The starting design is a nanobody (VHH) that has no reliably predicted position on its target, the Glu S.griseus protease inhibitor from Mesangiospermae. All structures and effects described here are computed by a structure prediction model rather than measured, and real binding may differ.

Target sequence: MYQTETTETDESASEGERRMASAYCPGKSSWPELVGEDGEVAAAKIEQEKPDVHAILIPEGTIITQELRCNRVRVWVDENGVVTAVPRVG

Starting nanobody sequence: QVQLVESGGGLVQPGGSLRLSCAASGFTFRDNYMTWVRQAPGKGPEWIAVIVKDFSFNRTDSTKGRFTISRDNAKNTLYLQMTSLKPEDTALYYCAKVERKNREIEYRGPGTQVTVSS

Co-folded model of the target and the binder:
Amino acid sequence: MYQTETTETDESASEGERRMASAYCPGKSSWPELVGEDGEVAAAKIEQEKPDVHAILIPEGTIITQELRCNRVRVWVDENGVVTAVPRVG
Amino acid sequence: QVQLVESGGGLVQPGGSLRLSCAASGFTFRDNYMTWVRQAPGKGPEWIAVIVKDFSFNRTDSTKGRFTISRDNAKNTLYLQMTSLKPEDTALYYCAKVERKNREIEYRGPGTQVTVSS
Repeated sequence: MYQTETTETDESASEGERRMASAYCPGKSSWPELVGEDGEVAAAKIEQEKPDVHAILIPEGTIITQELRCNRVRVWVDENGVVTAVPRVG
Repeated sequence: QVQLVESGGGLVQPGGSLRLSCAASGFTFRDNYMTWVRQAPGKGPEWIAVIVKDFSFNRTDSTKGRFTISRDNAKNTLYLQMTSLKPEDTALYYCAKVERKNREIEYRGPGTQVTVSS
């Protein structure tokens, strides 16, 4: 039985979208340094560094569409408003 | 009702300094997303600087290092400290409360005029 499903399905699809955004969207495309920060502060830091994007706070578990946008950064937050995933352009 | 009232503008010589104040009422001021914007005749509005919670930054490159946004939550007052003023800084300056979800100006004050001239 082939067992690559768990490592490939979720992370591969998400990585593919992130890689596509970085390939098509100019400039900085991810902010790993902001994981664990307050979400509103993180969004403001993103907009400071990249003024052509808007950063939006999205609660964990929110179902989102898969369209790619170069002017958007989704900032995933837990119930305390803390960043839980690397923010990325897309 | 939300009110924002700016003060501290006026006529100043090049190289001078001013501190603008924005008195806020009608909403919980602490931690809100606030900005200073300037509007010169014939030009579009420029967002000078923003402040959210304990973080702030300048958005207009030509004022970076010369203008500093800050606030005093105990006094419900937003500030813009302006130094090394230039004739190009002549504009109407207003403070604004920014709506977090869409990051657009939700409320603004009437503004205070700053005129930099010899």

Residues are numbered sequentially along each chain, not by an antibody scheme. All mutations are in the binder, whose binding loops are CDR1, CDR2 and CDR3. Each mutant is compared with the parent sequence, the best design up to that point.

With Phe55Asp applied in CDR2, binding to the target is predicted to be reduced. A large aromatic side chain gives way to a short, negatively charged one. Neither design docks convincingly, so no contacts explain the result, and the parent sequence is kept.

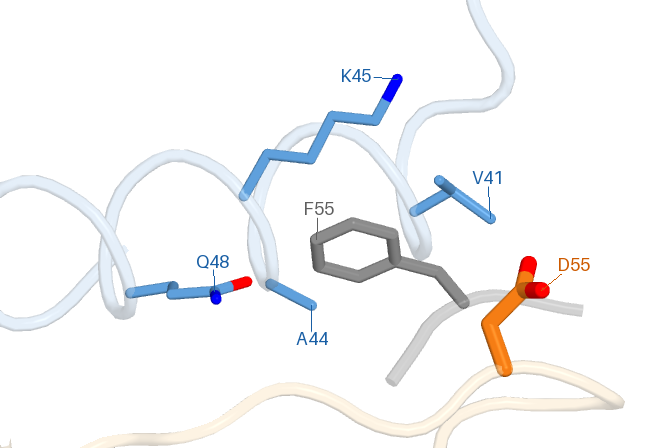
Phe55Asp, with the old side chain in gray, the new one in orange and target residues Val41, Ala44, Lys45 and Gln48 in blue. Each close-up shows one of several predicted models, with close polar atoms joined by dashes; some don't hold up in repeat predictions, and the text doesn't count them.

Binding is evaluated for Phe55Leu and Phe57Tyr in CDR2 with Arg100Lys in CDR3, which together hurt predicted binding. The mutant removes an aromatic ring, adds a hydroxyl to another and exchanges one positive group for a smaller one. Its placement remains uncertain, and the decline cannot be assigned to a single mutation.

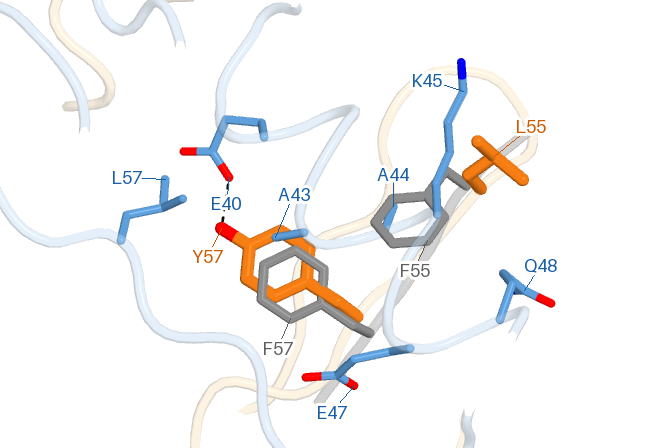
Phe57Tyr and Phe55Leu near target Glu40, Ala44, Lys45, Glu47 and Gln48, with the old binder laid onto the new pose.

For Phe55Gln and Arg59Leu in CDR2 with Arg103Asn in CDR3, the computed effect is unfavorable for binding. Two positive charges are removed and a ring becomes a polar amide. There is still no defined interface from which to read a cause.

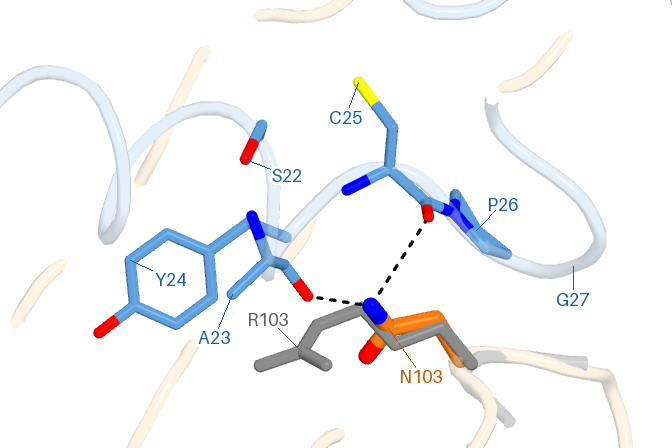
Arg103Asn near target residues Ser22 to Gly27, with the old binder laid onto the new pose.

Lys53His in CDR2 merits a look because it impairs modelled binding. A long, flexible, positive side chain becomes a shorter, mostly neutral ring. The binder again lacks a dependable position, so the reason is unresolved.

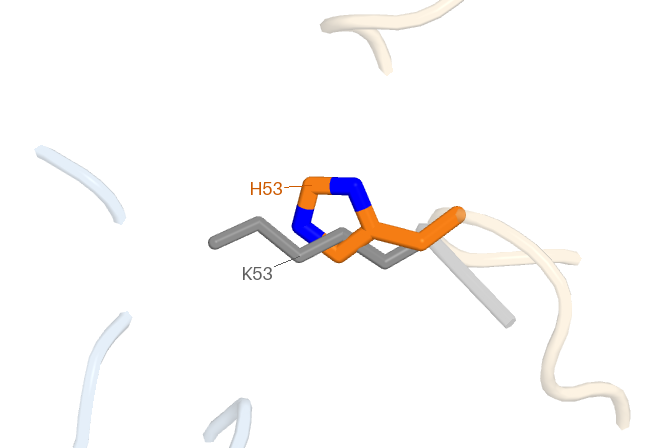
Lys53His, with the old binder laid onto the new pose and no target residue close enough to be drawn.

As a result of Val52Ile, Lys53Gly and Phe57Arg, all in CDR2, predicted affinity falls. These mutations enlarge a branched side chain, loosen the backbone with glycine and put a positive charge in place of a ring. No settled binding mode emerges, and their effects cannot be separated.

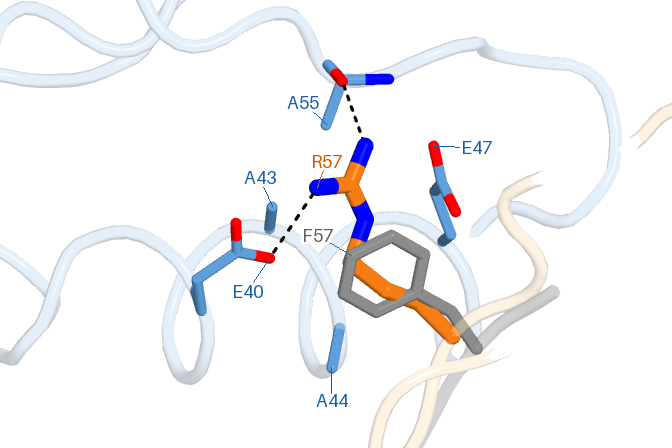
Phe57Arg near target Glu40, Ala43, Ala44, Glu47 and Ala55, with the old binder laid onto the new pose.

Per the model, Arg103Ile in CDR3 probably impairs recognition of the target. A charged hydrogen-bond donor becomes a branched hydrocarbon, but the docking is too uncertain to link this to any contact. The starting design remains the parent sequence.

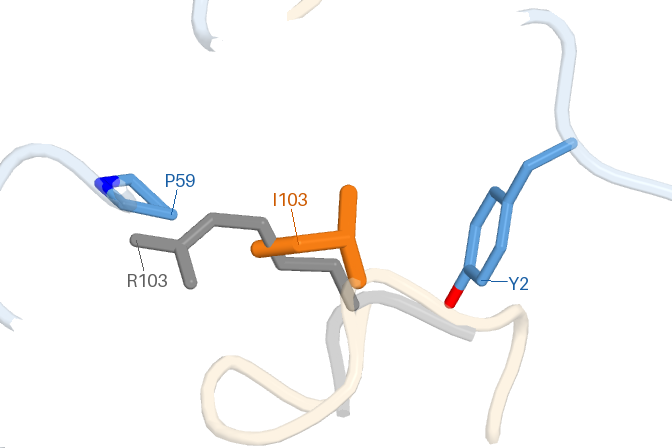
Arg103Ile near target Tyr2 and Pro59, with the old binder laid onto the new pose.

With Phe57Tyr applied alone, binding is predicted to be greatly enhanced. The previously unplaced binder now takes up a defined position, with its Tyr57 resting against Gln48 in a target helix. The only addition is a hydroxyl, which plausibly suits this polar part of the helix while preserving the ring for packing.

The same mutation fares poorly alongside Phe55Leu and Arg100Lys, which suggests that one or both of those changes cancel its benefit. The Phe57Tyr mutant becomes the parent sequence.

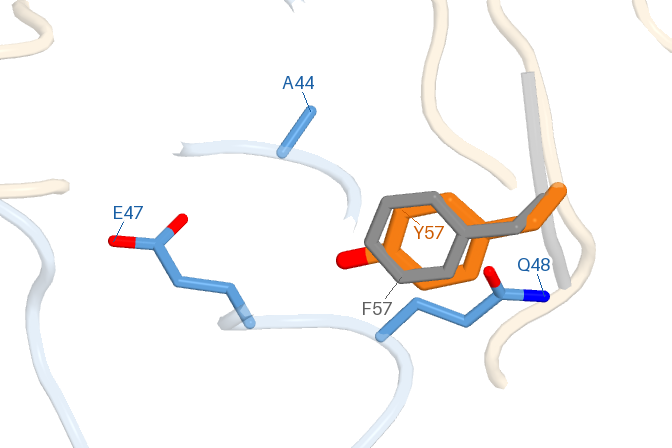
Phe57Tyr beside target Ala44, Glu47 and Gln48.

Binding is evaluated for Arg100Leu in CDR3, which severely hurts predicted binding. In the parent sequence, Arg100 only grazes target Glu40 and Ala43 on the helix and His54, Ala55 and Leu57 on a strand. With leucine there, the binder loses its defined position. Such light contacts do not readily explain so large a loss, and the mutant is set aside.

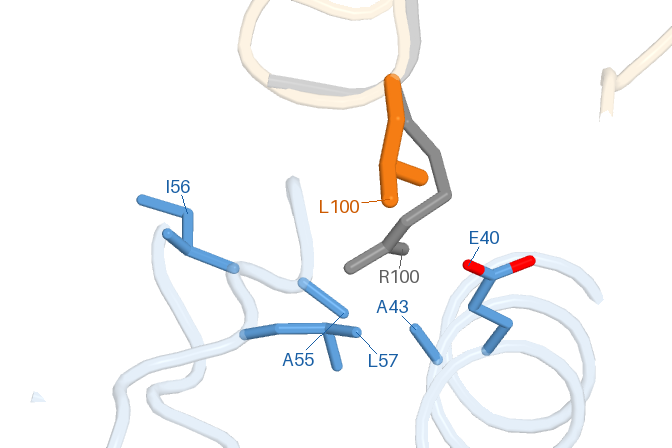
Arg100Leu near target Glu40, Ala43, Ala55, Ile56 and Leu57, with the mutant laid onto the earlier design's pose.

For Phe29Val in CDR1 with Arg100Leu and Lys101Arg in CDR3, the computed effect is strongly favorable for binding. In place of the glancing contacts of Arg100, Leu100 packs against target Glu40 and Leu57, and its backbone forms a hydrogen bond with the backbone of Leu57. The backbone hydrogen bond from binder Lys101 to target His54 is lost, and Arg101 only brushes target Ile56 and Leu57. Binder position 29 makes no lasting contact before or after.

The interface also shifts elsewhere. Binder Tyr33 gains packing against target Ala44, binder Val52 meets target Val41, and binder Arg59 forms a salt bridge with target Glu47. Meanwhile, binder Lys53 leaves target Glu40, and binder Arg103 loses its hydrogen bond to the backbone of target Val53.

Because Arg100Leu alone is unfavorable, the gain depends on Phe29Val, Lys101Arg or both. One interpretation is that they reshape the loops so that the leucine can lie against the hydrophobic side chain of target Leu57. All three mutations are carried into the new parent sequence.

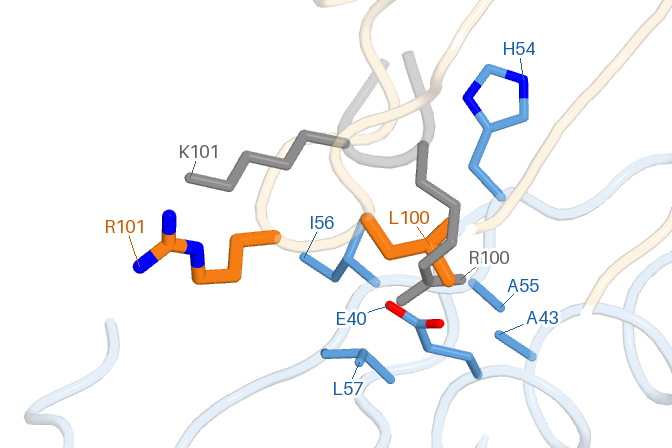
Arg100Leu and Lys101Arg beside target Glu40, Ala43 and His54 to Leu57.

The combination of Phe55Ile in CDR2 with Arg101Lys and Glu104Val in CDR3 merits a look because it greatly impairs modelled binding. In the parent sequence, Phe55 lies across target Val41, Ala44 and Lys45, Arg101 lightly touches the target strand, and Glu104 has no persistent partner. The mutant cannot be placed reliably. Isoleucine may cover the helix less well than a broad ring, although either CDR3 change could also contribute. The parent sequence is retained.

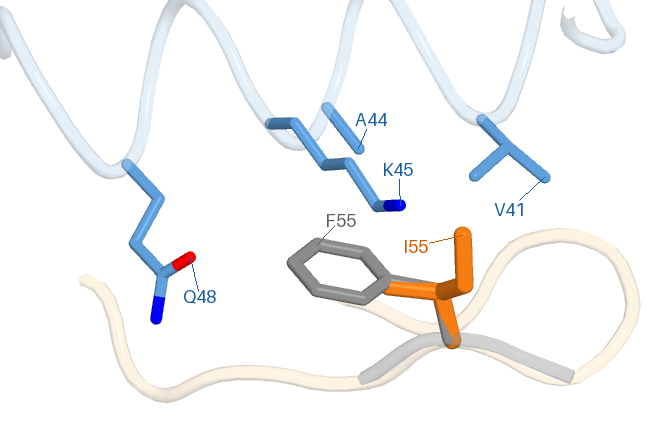
Phe55Ile near target Val41, Ala44, Lys45 and Gln48, with the mutant laid onto the earlier design's pose.

As a result of Phe55Val, Leu100Lys and Arg101Lys, predicted affinity falls sharply. The binding mode is no longer defined. Valine offers the target helix less surface than phenylalanine, and Lys100 brings a charge to where leucine packs against target Leu57. Either could be costly, as could the return to lysine at binder position 101, and this mutant does not distinguish among them.

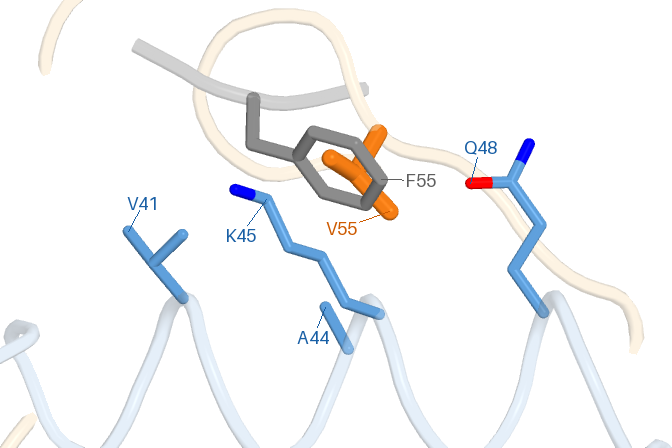
Phe55Val beside target Val41, Ala44, Lys45 and Gln48.

Per the model, Asp54Tyr in CDR2 with Leu100Met and Arg103Gln in CDR3 probably impairs recognition severely. In the parent sequence, Arg103 lies against target Glu47 and His54, forming a salt bridge with the first and a hydrogen bond with the second. Neutral glutamine cannot keep that salt bridge, and flexible methionine may fit target Glu40 and Leu57 less snugly than leucine.

Binder Asp54 has no stable target contact, but a bulky ring there could disturb its CDR2 neighbors. The mutant has no dependable position, so these explanations remain inferences, and none of the mutations is kept.

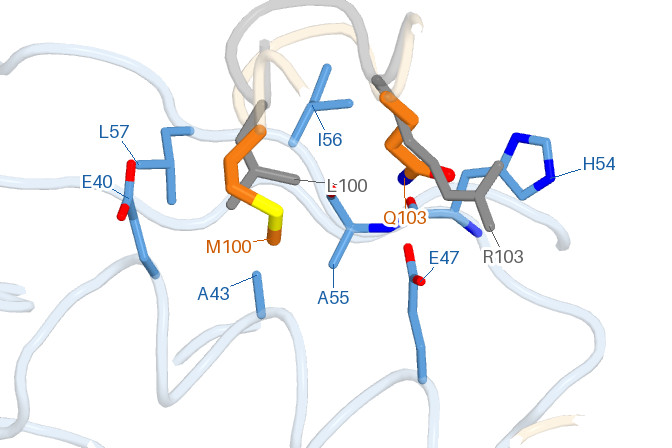
Arg103Gln and Leu100Met near target Glu40, Glu47, His54 and Leu57, with the mutant laid onto the earlier design's pose.

With Phe55Pro applied, binding is predicted to be greatly reduced. The ring that covers target Val41, Ala44 and Lys45 is removed, and the docking becomes uncertain. Proline also restricts the backbone and may distort CDR2. Mutants carrying aspartate, leucine, glutamine, isoleucine or valine here also fare worse, which is consistent with a need for the aromatic ring, though only aspartate and proline are tested alone.

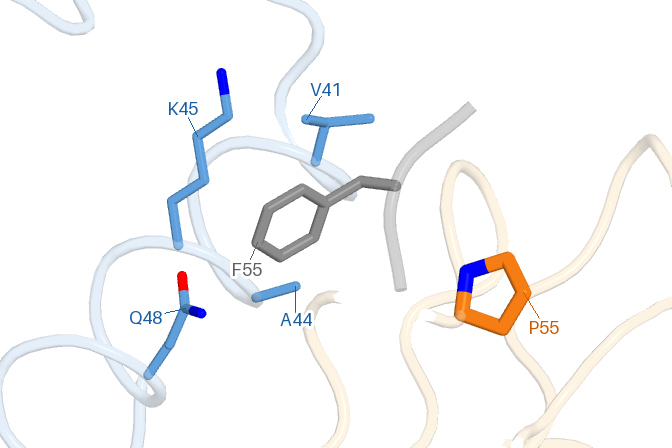
Phe55Pro near target Val41, Ala44, Lys45 and Gln48, with the mutant laid onto the earlier design's pose.

For Tyr33Leu in CDR1, the computed effect is strongly unfavorable for binding. Binder Tyr33 sits against target Ala44, whereas Leu33 makes no consistent contact. Binder Val52 also loses its packing against target Val41. The longer aromatic side chain therefore appears both to reach the small alanine and to support the neighboring CDR2 contact, and tyrosine is retained.

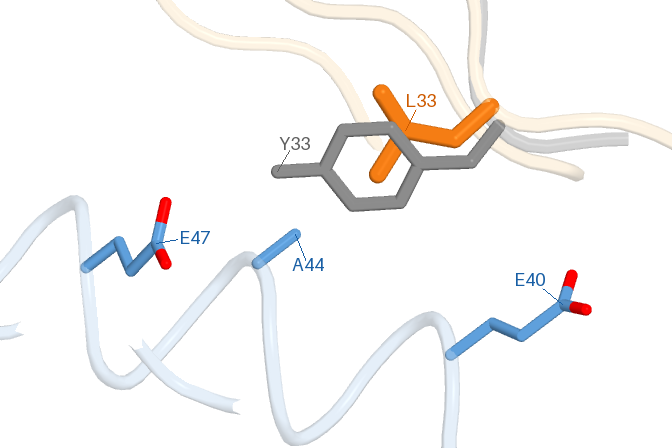
Tyr33Leu beside target Glu40, Ala44 and Glu47.

Val52Lys in CDR2 merits a look because it greatly impairs modelled binding. Binder Val52 is tucked against target Glu40 and Val41, and the lysine mutant has no settled position. Although a positive charge near Glu40 might seem attractive, the site probably suits a compact nonpolar group better than a long charged one.

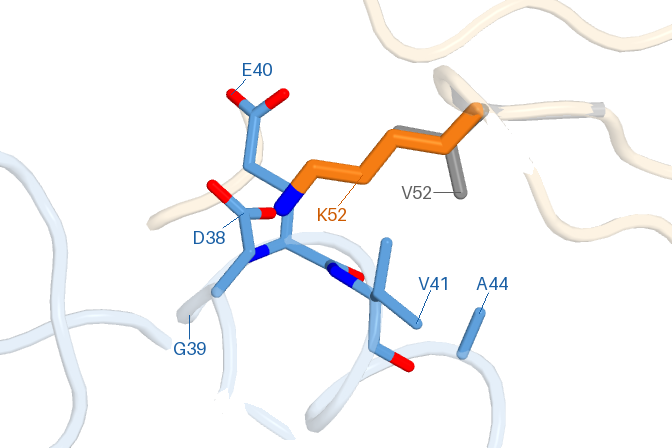
Val52Lys near target Asp38, Glu40, Val41 and Ala44, with the mutant laid onto the earlier design's pose.

As a result of Lys53Leu in CDR2, predicted affinity falls sharply. Binder Lys53 runs along target Val41 and the loop residue Asp38, with which it forms a salt bridge. Leucine keeps a hydrocarbon surface but cannot pair with the acid, and the mutant no longer docks convincingly. Loss of the charge is a likely cause. The histidine and glycine mutants point the same way, although they come from a parent sequence without a defined interface.

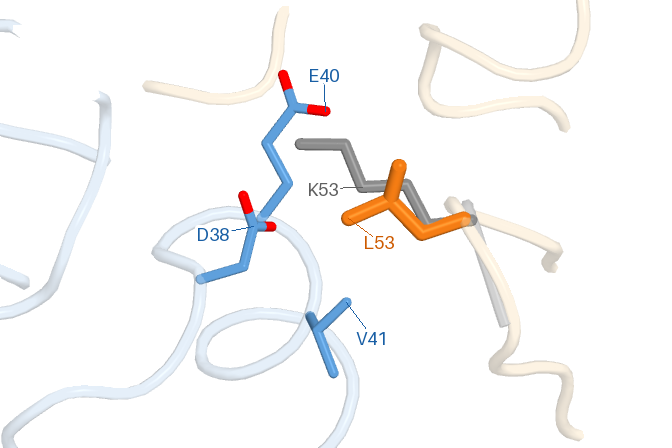
Lys53Leu near target Asp38, Glu40 and Val41, with the mutant laid onto the earlier design's pose.

The best design overall carries Phe29Val, Phe57Tyr, Arg100Leu and Lys101Arg. It is predicted to bind far better than the starting design, and its interface is modelled with moderate confidence.

Final sequence: QVQLVESGGGLVQPGGSLRLSCAASGFTVRDNYMTWVRQAPGKGPEWIAVIVKDFSYNRTDSTKGRFTISRDNAKNTLYLQMTSLKPEDTALYYCAKVELRNREIEYRGPGTQVTVSS

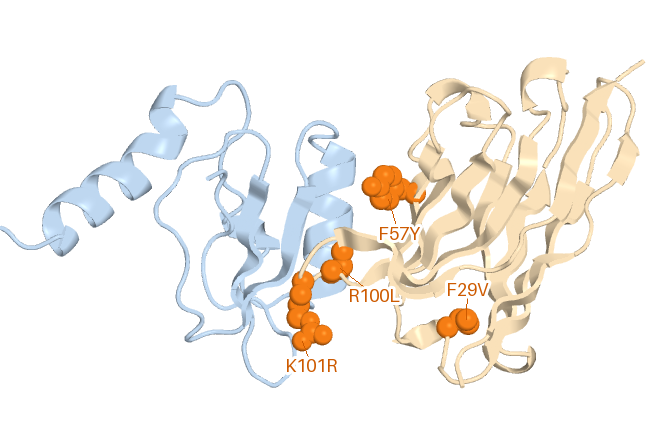
The whole final complex, with the target in pale blue, the binder in pale orange and the side chains that differ from the start as orange spheres.

The predictions favor a binder that covers the target helix from Glu40 to Gln48 with aromatic and compact nonpolar side chains. Binder Tyr33 meets target Ala44, binder Val52 fits against target Glu40 and Val41, and binder Phe55 spans target Val41, Ala44 and Lys45. At binder position 57, which contacts target Ala44, Glu47 and Gln48, tyrosine is strongly preferred to phenylalanine.

Around this patch, the predictions favor long, positive side chains paired with the target's acids: binder Lys53 with target Asp38, and binder Arg59 and Arg103 with target Glu47, with Arg103 also bonding to target His54. Binder Leu100 adds packing and a backbone hydrogen bond at target Leu57 on the strand, but among these mutants it is favored only in the company of binder Val29 and Arg101.

The changes to avoid, according to the model, are replacing the rings at binder positions 33 and 55 with nonaromatic side chains, putting a long charged residue at 52, removing the positive charge at 53 or 103, and introducing Leu100 without its accompanying mutations.